# Side-chain choices for a minibinder against a KANL3/Tex30 hydrolase-like domain

A serine in a Gly-X-Ser-X-Gly motif, a hallmark of the alpha/beta hydrolase fold, marks the site on this target, a KANL3/Tex30 alpha/beta hydrolase-like domain-containing protein. Loops carrying glycines, prolines and arginines surround it, and the binder is a 68-residue miniprotein. All structures here are computed, and every statement about binding is inferred from them without any measurement.

Target sequence: MTLPVLLGHGASGTAASMRPHVEGLRRRHVEASAVDLPRGNAERAVPVFAAMLGERPEAVVIGGHSYGGRVASMLAARQLVTGLVLLSYPLHRPGHPESLRTEHWAHIGCPVLLLSGESDPFARIELLRRSVGVLASAELITYPGVGHGLLAVLDDALDQVARFVNHLASSSRRRQK

Starting binder: MERIRFELDGGVIVVEITETEREFVFDVFNRRTGERRILRYARTDPSIQKLLKQGRLTLEELMQLMLD

The two are predicted to dock like this:
């Protein structure tokens, strides 16, 4: 039994925008698919993402790029899932670093992998590093010289995602006490 | 006062950025929906300065910029 990964797309995208991520994870033997989300409003997208979890939501890793990761994180705060993967999490709006998009982070009960560029204008690196302390279980990996989006470092990013998912799959099979 | 105008999404989105002494003003118009948004940022905002130093915004960056 595999641990499927469902990925949301960025603010201007569709499920097709995530094809490099989905195909790259499949090449790494990780079952992966993308979710089409309504754009423009993260709260309205949460139930759409939730509908894709199927019958065993606790046996799924969810995540996404940018907006899609934000939607996934909001879902993970409301529904226990196996893990959460955040690719270029849009921590704040430019001009509003005092208003971080982390209100729900304290309610996320699953392990979280965050991958971000150190030059991302939507996530000032010092604020991101501080903010991950709110998460119960988090691993942050950052990429010098990378802005918003991880396509320039996609091979490493997908290696890290595959490692994270494989670890979770192993822990789930061993654990159950 | 400097002003840059460009189009994204095959001409559907029209963007005009005005730089004043105090602000960057983004005037964003969607020809398909007729919606218009005005966004204002302090000229000294480090995130906006970083975003604009790369040249023209991508559609993805613009759409992320307009989200709450």
């Amino acid at each position: 039994m595999t641990l499927p990964v469902l990925l949301g797309h960025g603010a201007s995208g569709t499920a097709a925008s995530m094809r490099p991520h989905v195909e790259g994870l499949r090449r790494r033997h990780v079952e992966a698919s993308a979710v089409d989300l309504p754009r423009g409003n993260a709260e309205r997208a949460v139930p759409v993402f939730a509908a894709m979890l199927g019958e065993r939501p606790e046996a799924v890793v969810i995540g996404g790029h940018s907006y899609g990761g934000r939607v996934a994180s909001m879902l993970a705060a409301r529904q226990l899932v196996t893990g959460l993967v955040l690719l270029s999490y849009p921590l704040h709006r430019p001009g509003h670093p005092e208003s971080l998009r982390t209100e729900h982070w304290a309610h996320i009960g699953c392990p979280v992998l965050l991958l971000s560029g150190e030059s991302d204008p939507f996530a000032r690196i010092e604020l991101l590093r501080r903010s991950v302390g709110v998460l119960a279980s988090a691993e942050l990996i950052t990429y010098p010289g990378v802005g918003h989006g991880l396509l320039a470092v996609l091979d490493d990013a997908l290696d890290q995602v595959a490692r994270f998912v494989n670890h979770l799959a192993s822990s789930s099979r061993r654990r159950q006490k | 006062m400097e002003r840059i105008r460009f189009e994204l999404d095959g001409g559907v989105i029209v963007v005009e950025i005005t730089e004043t002494e105090r602000e960057f003003v983004f005037d964003v118009f969607n020809r398909r929906t007729g919606e218009r948004r005005i966004l204002r940022y302090a000229r000294t905002d480090p995130s906006i300065q970083k975003l604009l130093k790369q040249g023209r915004l991508t559609l993805e960056e613009l759409m992320q910029l307009m989200l709450d």

The binder's second helix lies across the site, with Gln64 hydrogen bonding to that serine, the target's Ser66. Its fourth strand and first helix meet the target loops around Pro94 and Pro121, while its tail reaches the target's Arg70, Arg93 and Arg101. Each round mutates the template, meaning the best design so far, and is judged against it.

## The tail and the edges of the interface

Round 1 changes Leu65 to Phe and Leu67 to Ile, and predicted binding is much weaker. In the template, Leu65 rests against the target's Pro94 and Phe122, while Leu67 lies on the target's Gly40 and Tyr67 and hydrogen bonds through its backbone to Arg93 and Arg101. The variant cannot be placed reliably, so there are no new contacts to read. A bulky ring or a beta-branched side chain could each spoil a close fit, but their effects cannot be separated here.

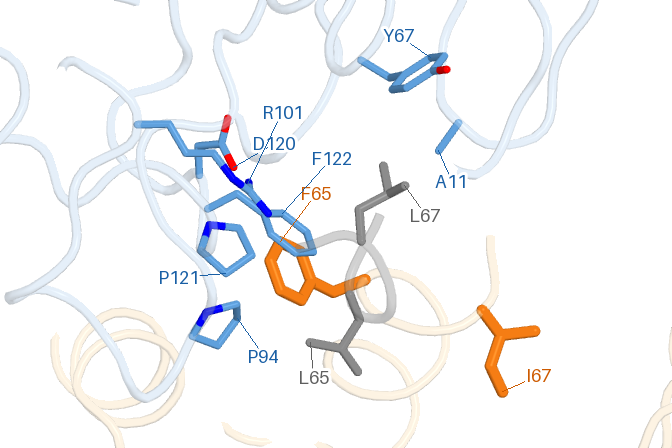
Leu65 to Phe and Leu67 to Ile laid onto the template's pose, with old side chains gray, new ones orange and target residues blue, including Tyr67, Pro94 and Phe122. In every panel, a dashed line is a polar contact in that particular model; some don't hold up in repeat predictions, and the text doesn't count them.

Round 2 pairs Tyr41 to Thr with Asp68 to Pro, and the predicted effect is positive. Tyr41 covers the target's Pro94 and Gly95, whereas threonine only grazes Pro94, and the binder's Asp45 now settles against Gly95. Pro68 keeps the backbone hydrogen bonds to the target's Arg70 and Arg101, so these do not require an acidic side chain. Proline may help by stiffening the tail, though neither mutation is tested alone. Both enter the template.

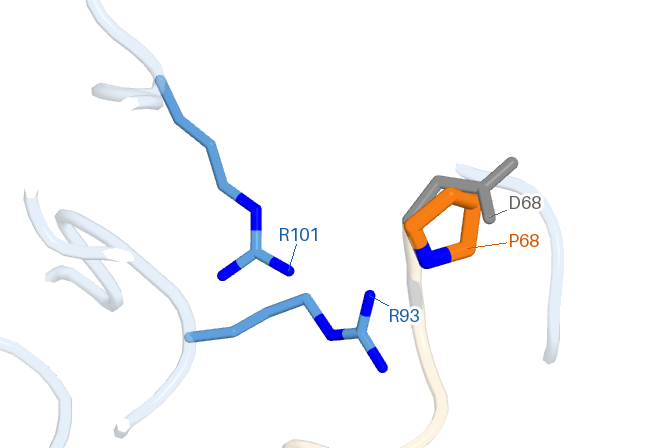
Asp68 to Pro beside the target's Arg93 and Arg101.

With Arg40 to Ser and Lys50 to Tyr, round 3 gives weaker predicted binding. Binder position 40 only brushes the target's His96 with either side chain. The visible difference is at position 50, where lysine lies against the target's Ser119 and tyrosine hardly reaches it. A rigid ring may follow this loop less well than a flexible chain, although removing the arginine could also matter.

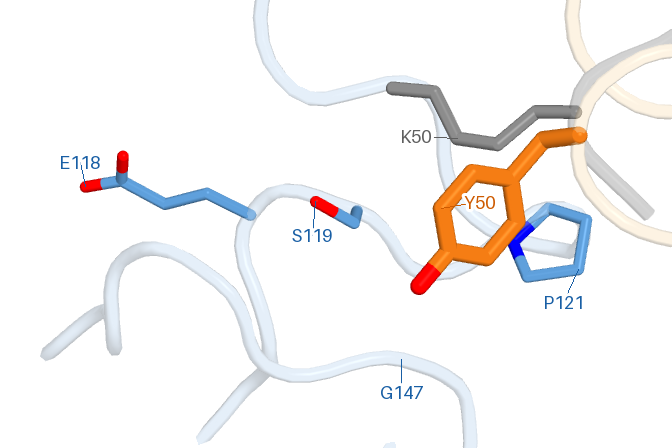
Lys50 to Tyr near the target's Glu118, Ser119 and Pro121.

Round 4 takes Asp45 to Tyr and Pro68 to Glu, with a strongly negative predicted effect. The template's Asp45 touches the target's Gly95 and hydrogen bonds to its backbone, while Pro68 presents its own backbone to the target's Arg70 and Arg101. No dependable pose emerges for the variant. Glutamate might look attractive near arginines, but any such benefit fails to rescue a pair that removes both a short polar contact and the proline's rigidity.

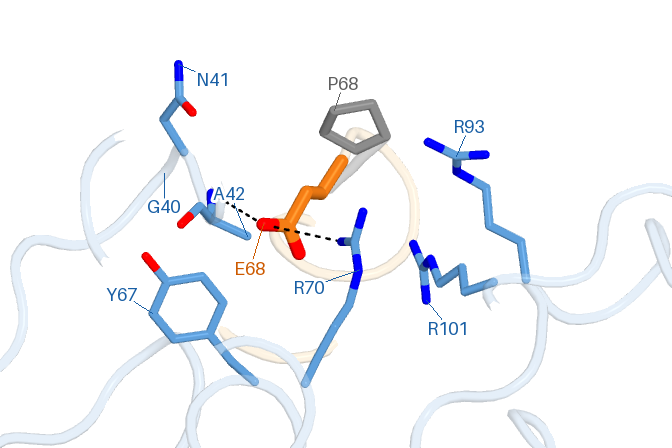
Pro68 to Glu among the target's Tyr67, Arg70, Arg93 and Arg101.

## The second helix and its neighbors

In round 5, Gln64 to Val and Leu67 to Gln together weaken predicted binding. Gln64 hydrogen bonds to the target's Ser66 and lies against Pro90 and Phe122. Valine retains the Phe122 contact and adds a backbone hydrogen bond to the target's Arg101, but loses Ser66 and Pro90. Gln67 keeps the tail's backbone bonds and the contact with the target's Tyr67, losing Gly40.

The binder's Glu60 also shifts toward the target's His65, giving up its bonds to the backbone of Ala11 and Ser12. A short, nonpolar valine plausibly serves the serine pocket poorly, but this pair cannot assign the loss.

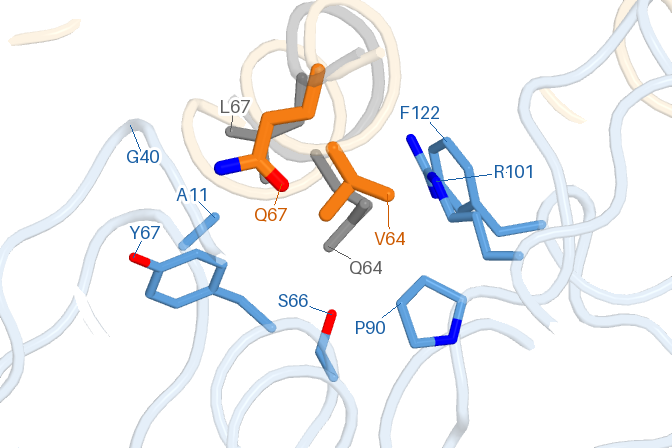
Gln64 to Val and Leu67 to Gln with the target's Ser66, Tyr67, Pro90 and Phe122.

Round 6 combines Leu51 to Val with Leu59 to Glu, and predicted binding drops sharply. In the template, Leu51 on the first helix contacts the target's Pro121, and Leu59 on the second covers the target's Ser12. The variant has no trustworthy placement. Shortening one leucine and putting a charge in place of the other probably undermines the packing of both helices, in unknown proportions.

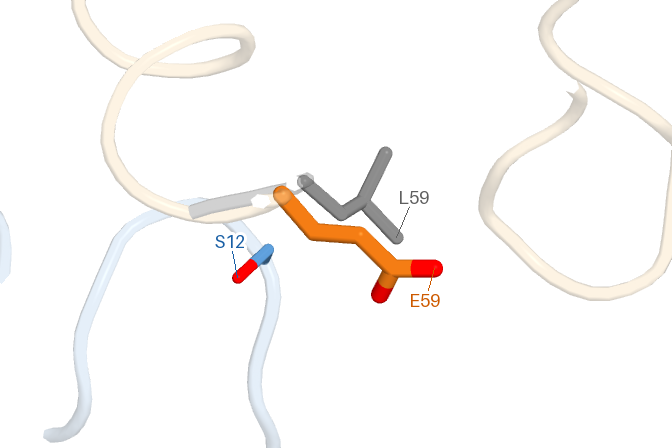
Leu59 to Glu next to the target's Ser12.

Lys50 to Asn and Leu65 to Tyr make up round 7, where predicted binding is again far weaker. The template's Lys50 touches the target's Ser119, and Leu65 sits on the target's Pro94 and Phe122 with a backbone hydrogen bond to Arg93. How the variant would sit is unresolved. Both aromatic replacements at position 65 fare badly, which suggests a surface sensitive to shape, though each comes with another mutation.

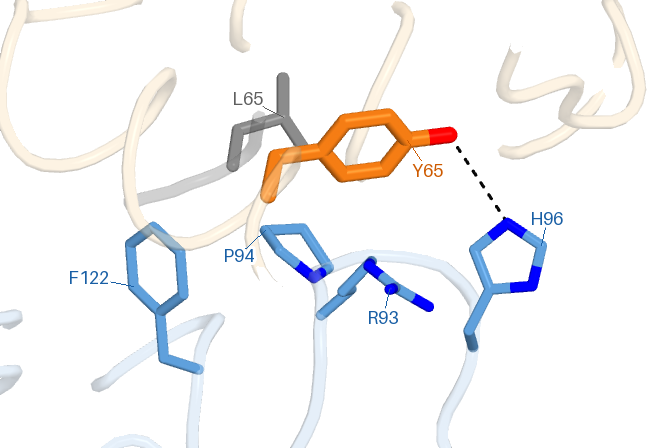
Leu65 to Tyr beside the target's Arg93, Pro94, His96 and Phe122.

Round 8 changes Ser47 to Ala and Glu60 to Asp, for a large negative predicted effect. In the template, Ser47 touches the target's Pro94 and Pro121. Glu60 lies against the target's Gly10 and hydrogen bonds to the backbone of Ala11 and Ser12, as well as to the Ser12 side chain.

Backbone amides and a hydroxyl are good partners for a carboxylate, provided it can reach them. Aspartate keeps the charge but is one methylene shorter, so it may fall short. This remains an inference, since the variant lacks a reliable pose and also loses the Ser47 hydroxyl.

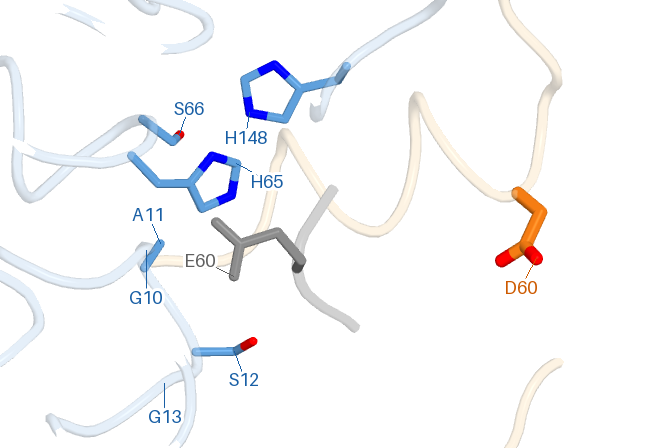
Glu60 to Asp laid onto the template's pose, near the target's Gly10, Ala11, Ser12 and His65.

Round 9 makes the single mutation Leu65 to Asp, and predicted binding is much weaker. The leucine's contacts with the target's Pro94 and Phe122 give way to a complex that cannot be modelled with confidence. Those two rings offer a nonpolar surface, with little to repay the cost of stripping water from a carboxylate. Whatever the exact mechanism, this time the loss belongs to position 65 alone.

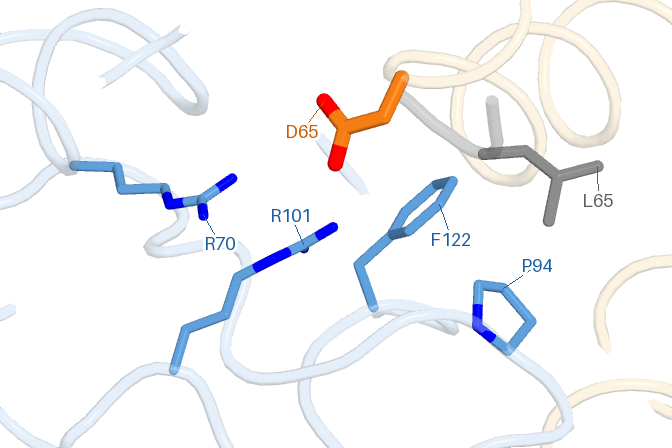
Leu65 to Asp laid onto the template's pose, with the target's Arg70, Pro94, Arg101 and Phe122.

For Leu59 to Thr, alone in round 10, the predicted effect is negative. Leucine lies against the target's Ser12, while threonine makes only a glancing contact. A serine on the target does not necessarily call for a polar partner: here the longer aliphatic side chain seems to cover the loop better.

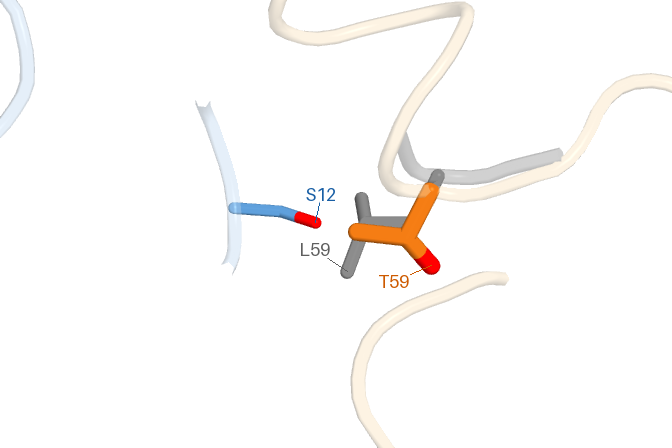
Leu59 to Thr facing the target's Ser12.

Round 11 changes Gln64 to Glu and leaves predicted binding essentially unchanged. Glutamate preserves the hydrogen bond to the target's Ser66 and the packing against Pro90 and Phe122. It adds a hydrogen bond to the target's Tyr67 backbone and a salt bridge with Arg101. Meanwhile, the binder's Glu60 trades its contact with the target's Gly10 and its bonds to the Ala11 and Ser12 backbone for His65. That trade, or the cost of burying another charge, may cancel the gains. The template keeps Gln64.

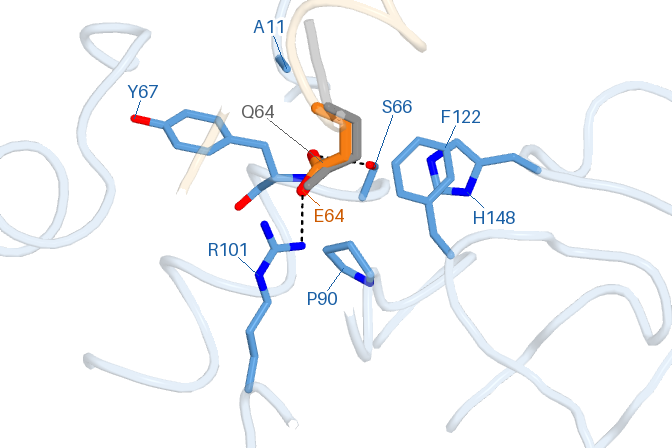
Gln64 to Glu among the target's Ser66, Tyr67, Pro90, Arg101 and Phe122.

## The flanks of the serine pocket

In round 12, Leu67 to Ala and Pro68 to Asp greatly weaken predicted binding. The template's tail lies on the target's Gly40 and Tyr67 and bonds through its backbone to the nearby arginines, but the variant finds no convincing pose. Aspartate at position 68 is compatible with a bound model in the starting design, so suspicion falls on the small alanine, perhaps compounded by a looser tail.

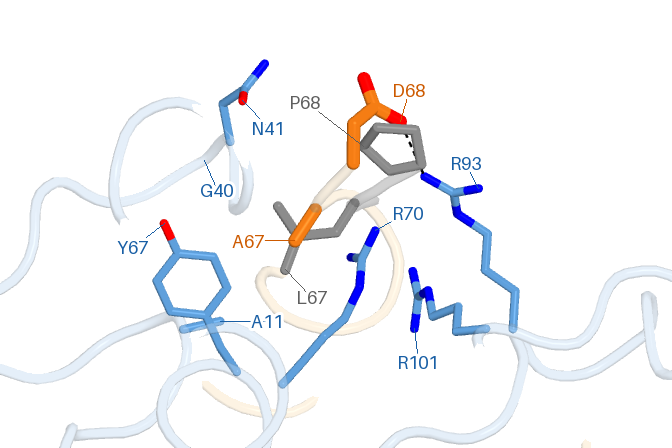
Leu67 to Ala and Pro68 to Asp near the target's Gly40, Tyr67, Arg70 and Arg101.

Round 13 takes Asp45 to Glu and Lys50 to Arg, and predicted binding comes out weaker. Glu45 touches the target's Pro94 and Gly95 and forms a salt bridge with Arg124, but lacks aspartate's hydrogen bond to the Gly95 backbone. Arg50 contacts the target's Ser119 as lysine does, and the binder's Ser47 loses its contact with Pro94. Both charges are conserved, so geometry is the likelier issue, and the new salt bridge apparently does not make up for it.

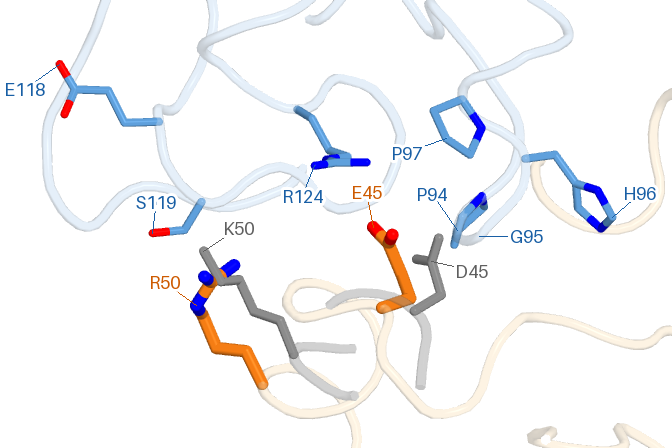
Asp45 to Glu and Lys50 to Arg with the target's Pro94, Gly95, Ser119 and Arg124.

Round 14 combines Thr41 to Phe with Lys50 to Met, and predicted binding is much stronger. Phenylalanine rests on the target's Pro94, which threonine only skims. Methionine keeps the contact with the target's Ser119 and extends to Pro121, while the binder's Glu60 gains a hydrogen bond to the target's His65.

Aromatic rings often pack well against proline, and methionine offers a flexible chain like lysine's without the charge. Better nonpolar coverage of both prolines is a reasonable explanation, although the credit belongs to the pair. Both mutations are carried forward.

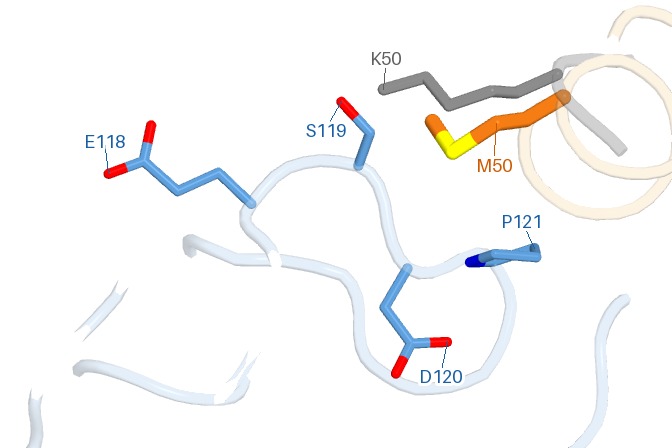
Lys50 to Met alongside the target's Glu118, Ser119, Asp120 and Pro121.

With Leu59 to Glu and Leu65 to Ile, round 15 has a strongly negative predicted effect. Glu59 still touches the target's Ser12, and Ile65 retains the contacts with the target's Pro94 and Phe122 and the backbone bond to Arg93. Only the packing of the binder's Asp45 against Gly95 disappears, so the contacts do not explain a loss this large. It does agree with rounds 9 and 10, where replacing either leucine alone is unfavorable.

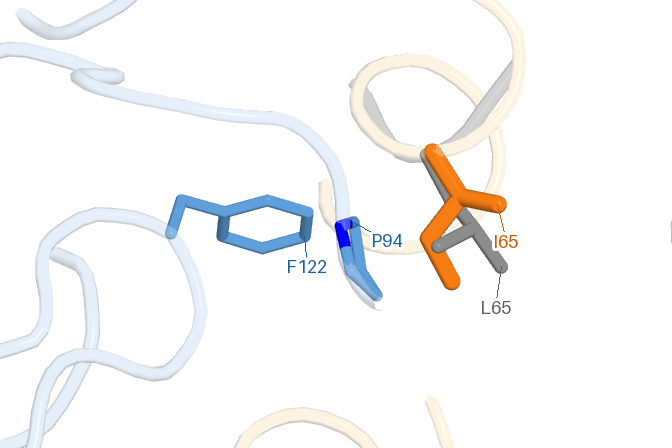
Leu65 to Ile beside the target's Pro94 and Phe122.

Round 16 changes Leu67 to Gln, giving stronger predicted binding. Glutamine stays against the target's Gly40 and Tyr67 and also reaches Ala11, although the backbone bonds to Arg93 and Arg101 are lost. Elsewhere, the binder's Pro46 and Ser47 engage the target's Arg124, and Glu60 switches a hydrogen bond from the target's His65 to Ser66. Ser47 gives up its packing against the target's Pro121, and Leu65 its backbone bond to Arg93.

The benefit may therefore come from a small resettling of the whole binder. This mutation also appears in round 5, which points to Val64 as the liability there, though the templates differ. Gln67 is kept.

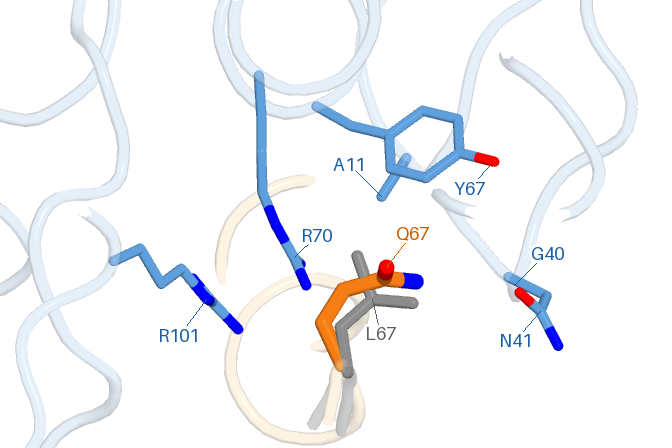
Leu67 to Gln near the target's Ala11, Gly40, Tyr67 and Arg101.

## The interface as a whole

The best design in the series is the round 16 variant, which differs from the start by Tyr41 to Phe, Lys50 to Met, Leu67 to Gln and Asp68 to Pro. Its predicted binding is much stronger than the starting design's, and its interface is modelled with confidence.

Final binder: MERIRFELDGGVIVVEITETEREFVFDVFNRRTGERRILRFARTDPSIQMLLKQGRLTLEELMQLMQP

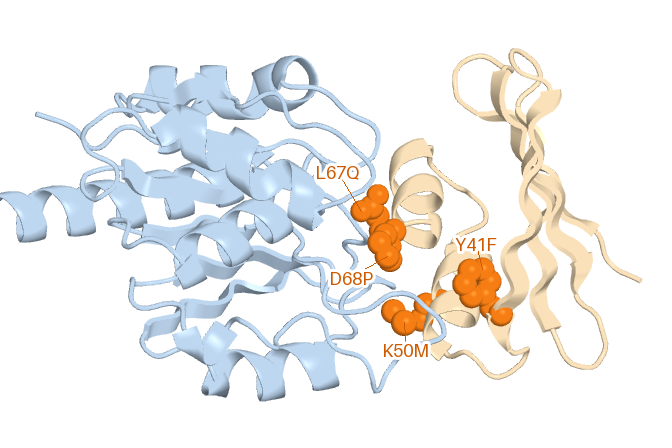
The final complex, with the target pale blue, the binder pale orange and side chains that differ from the start as orange spheres.

The predictions favor a second helix that combines long polar side chains with leucine packing. The binder's Glu60 reaches the target's Ala11 and Ser12 backbone and joins Gln64 in bonding to Ser66, with glutamate about equally suitable at position 64. Leucine is preferred over every alternative tried at position 59, against the target's Ser12, and at position 65, against Pro94 and Phe122.

Around that core, the models favor nonpolar cover for the target's prolines from Phe41, Met50 and Leu51, along with a short Asp45 bonding to the target's Gly95 backbone. The tail does best with Gln67 against the target's Tyr67 and with Pro68 offering its backbone to Arg70 and Arg101.

The clearest things to avoid are aspartate at binder position 65 and threonine at 59. Paired mutations also caution against aromatic or beta-branched residues at 65, a negative charge at 59, larger residues at 45, and shorter side chains at 60, 64 or 67. Despite the site's arginines, neither variant that gains a salt bridge improves predicted binding, so the models appear to reward reach and shape more than charge pairing.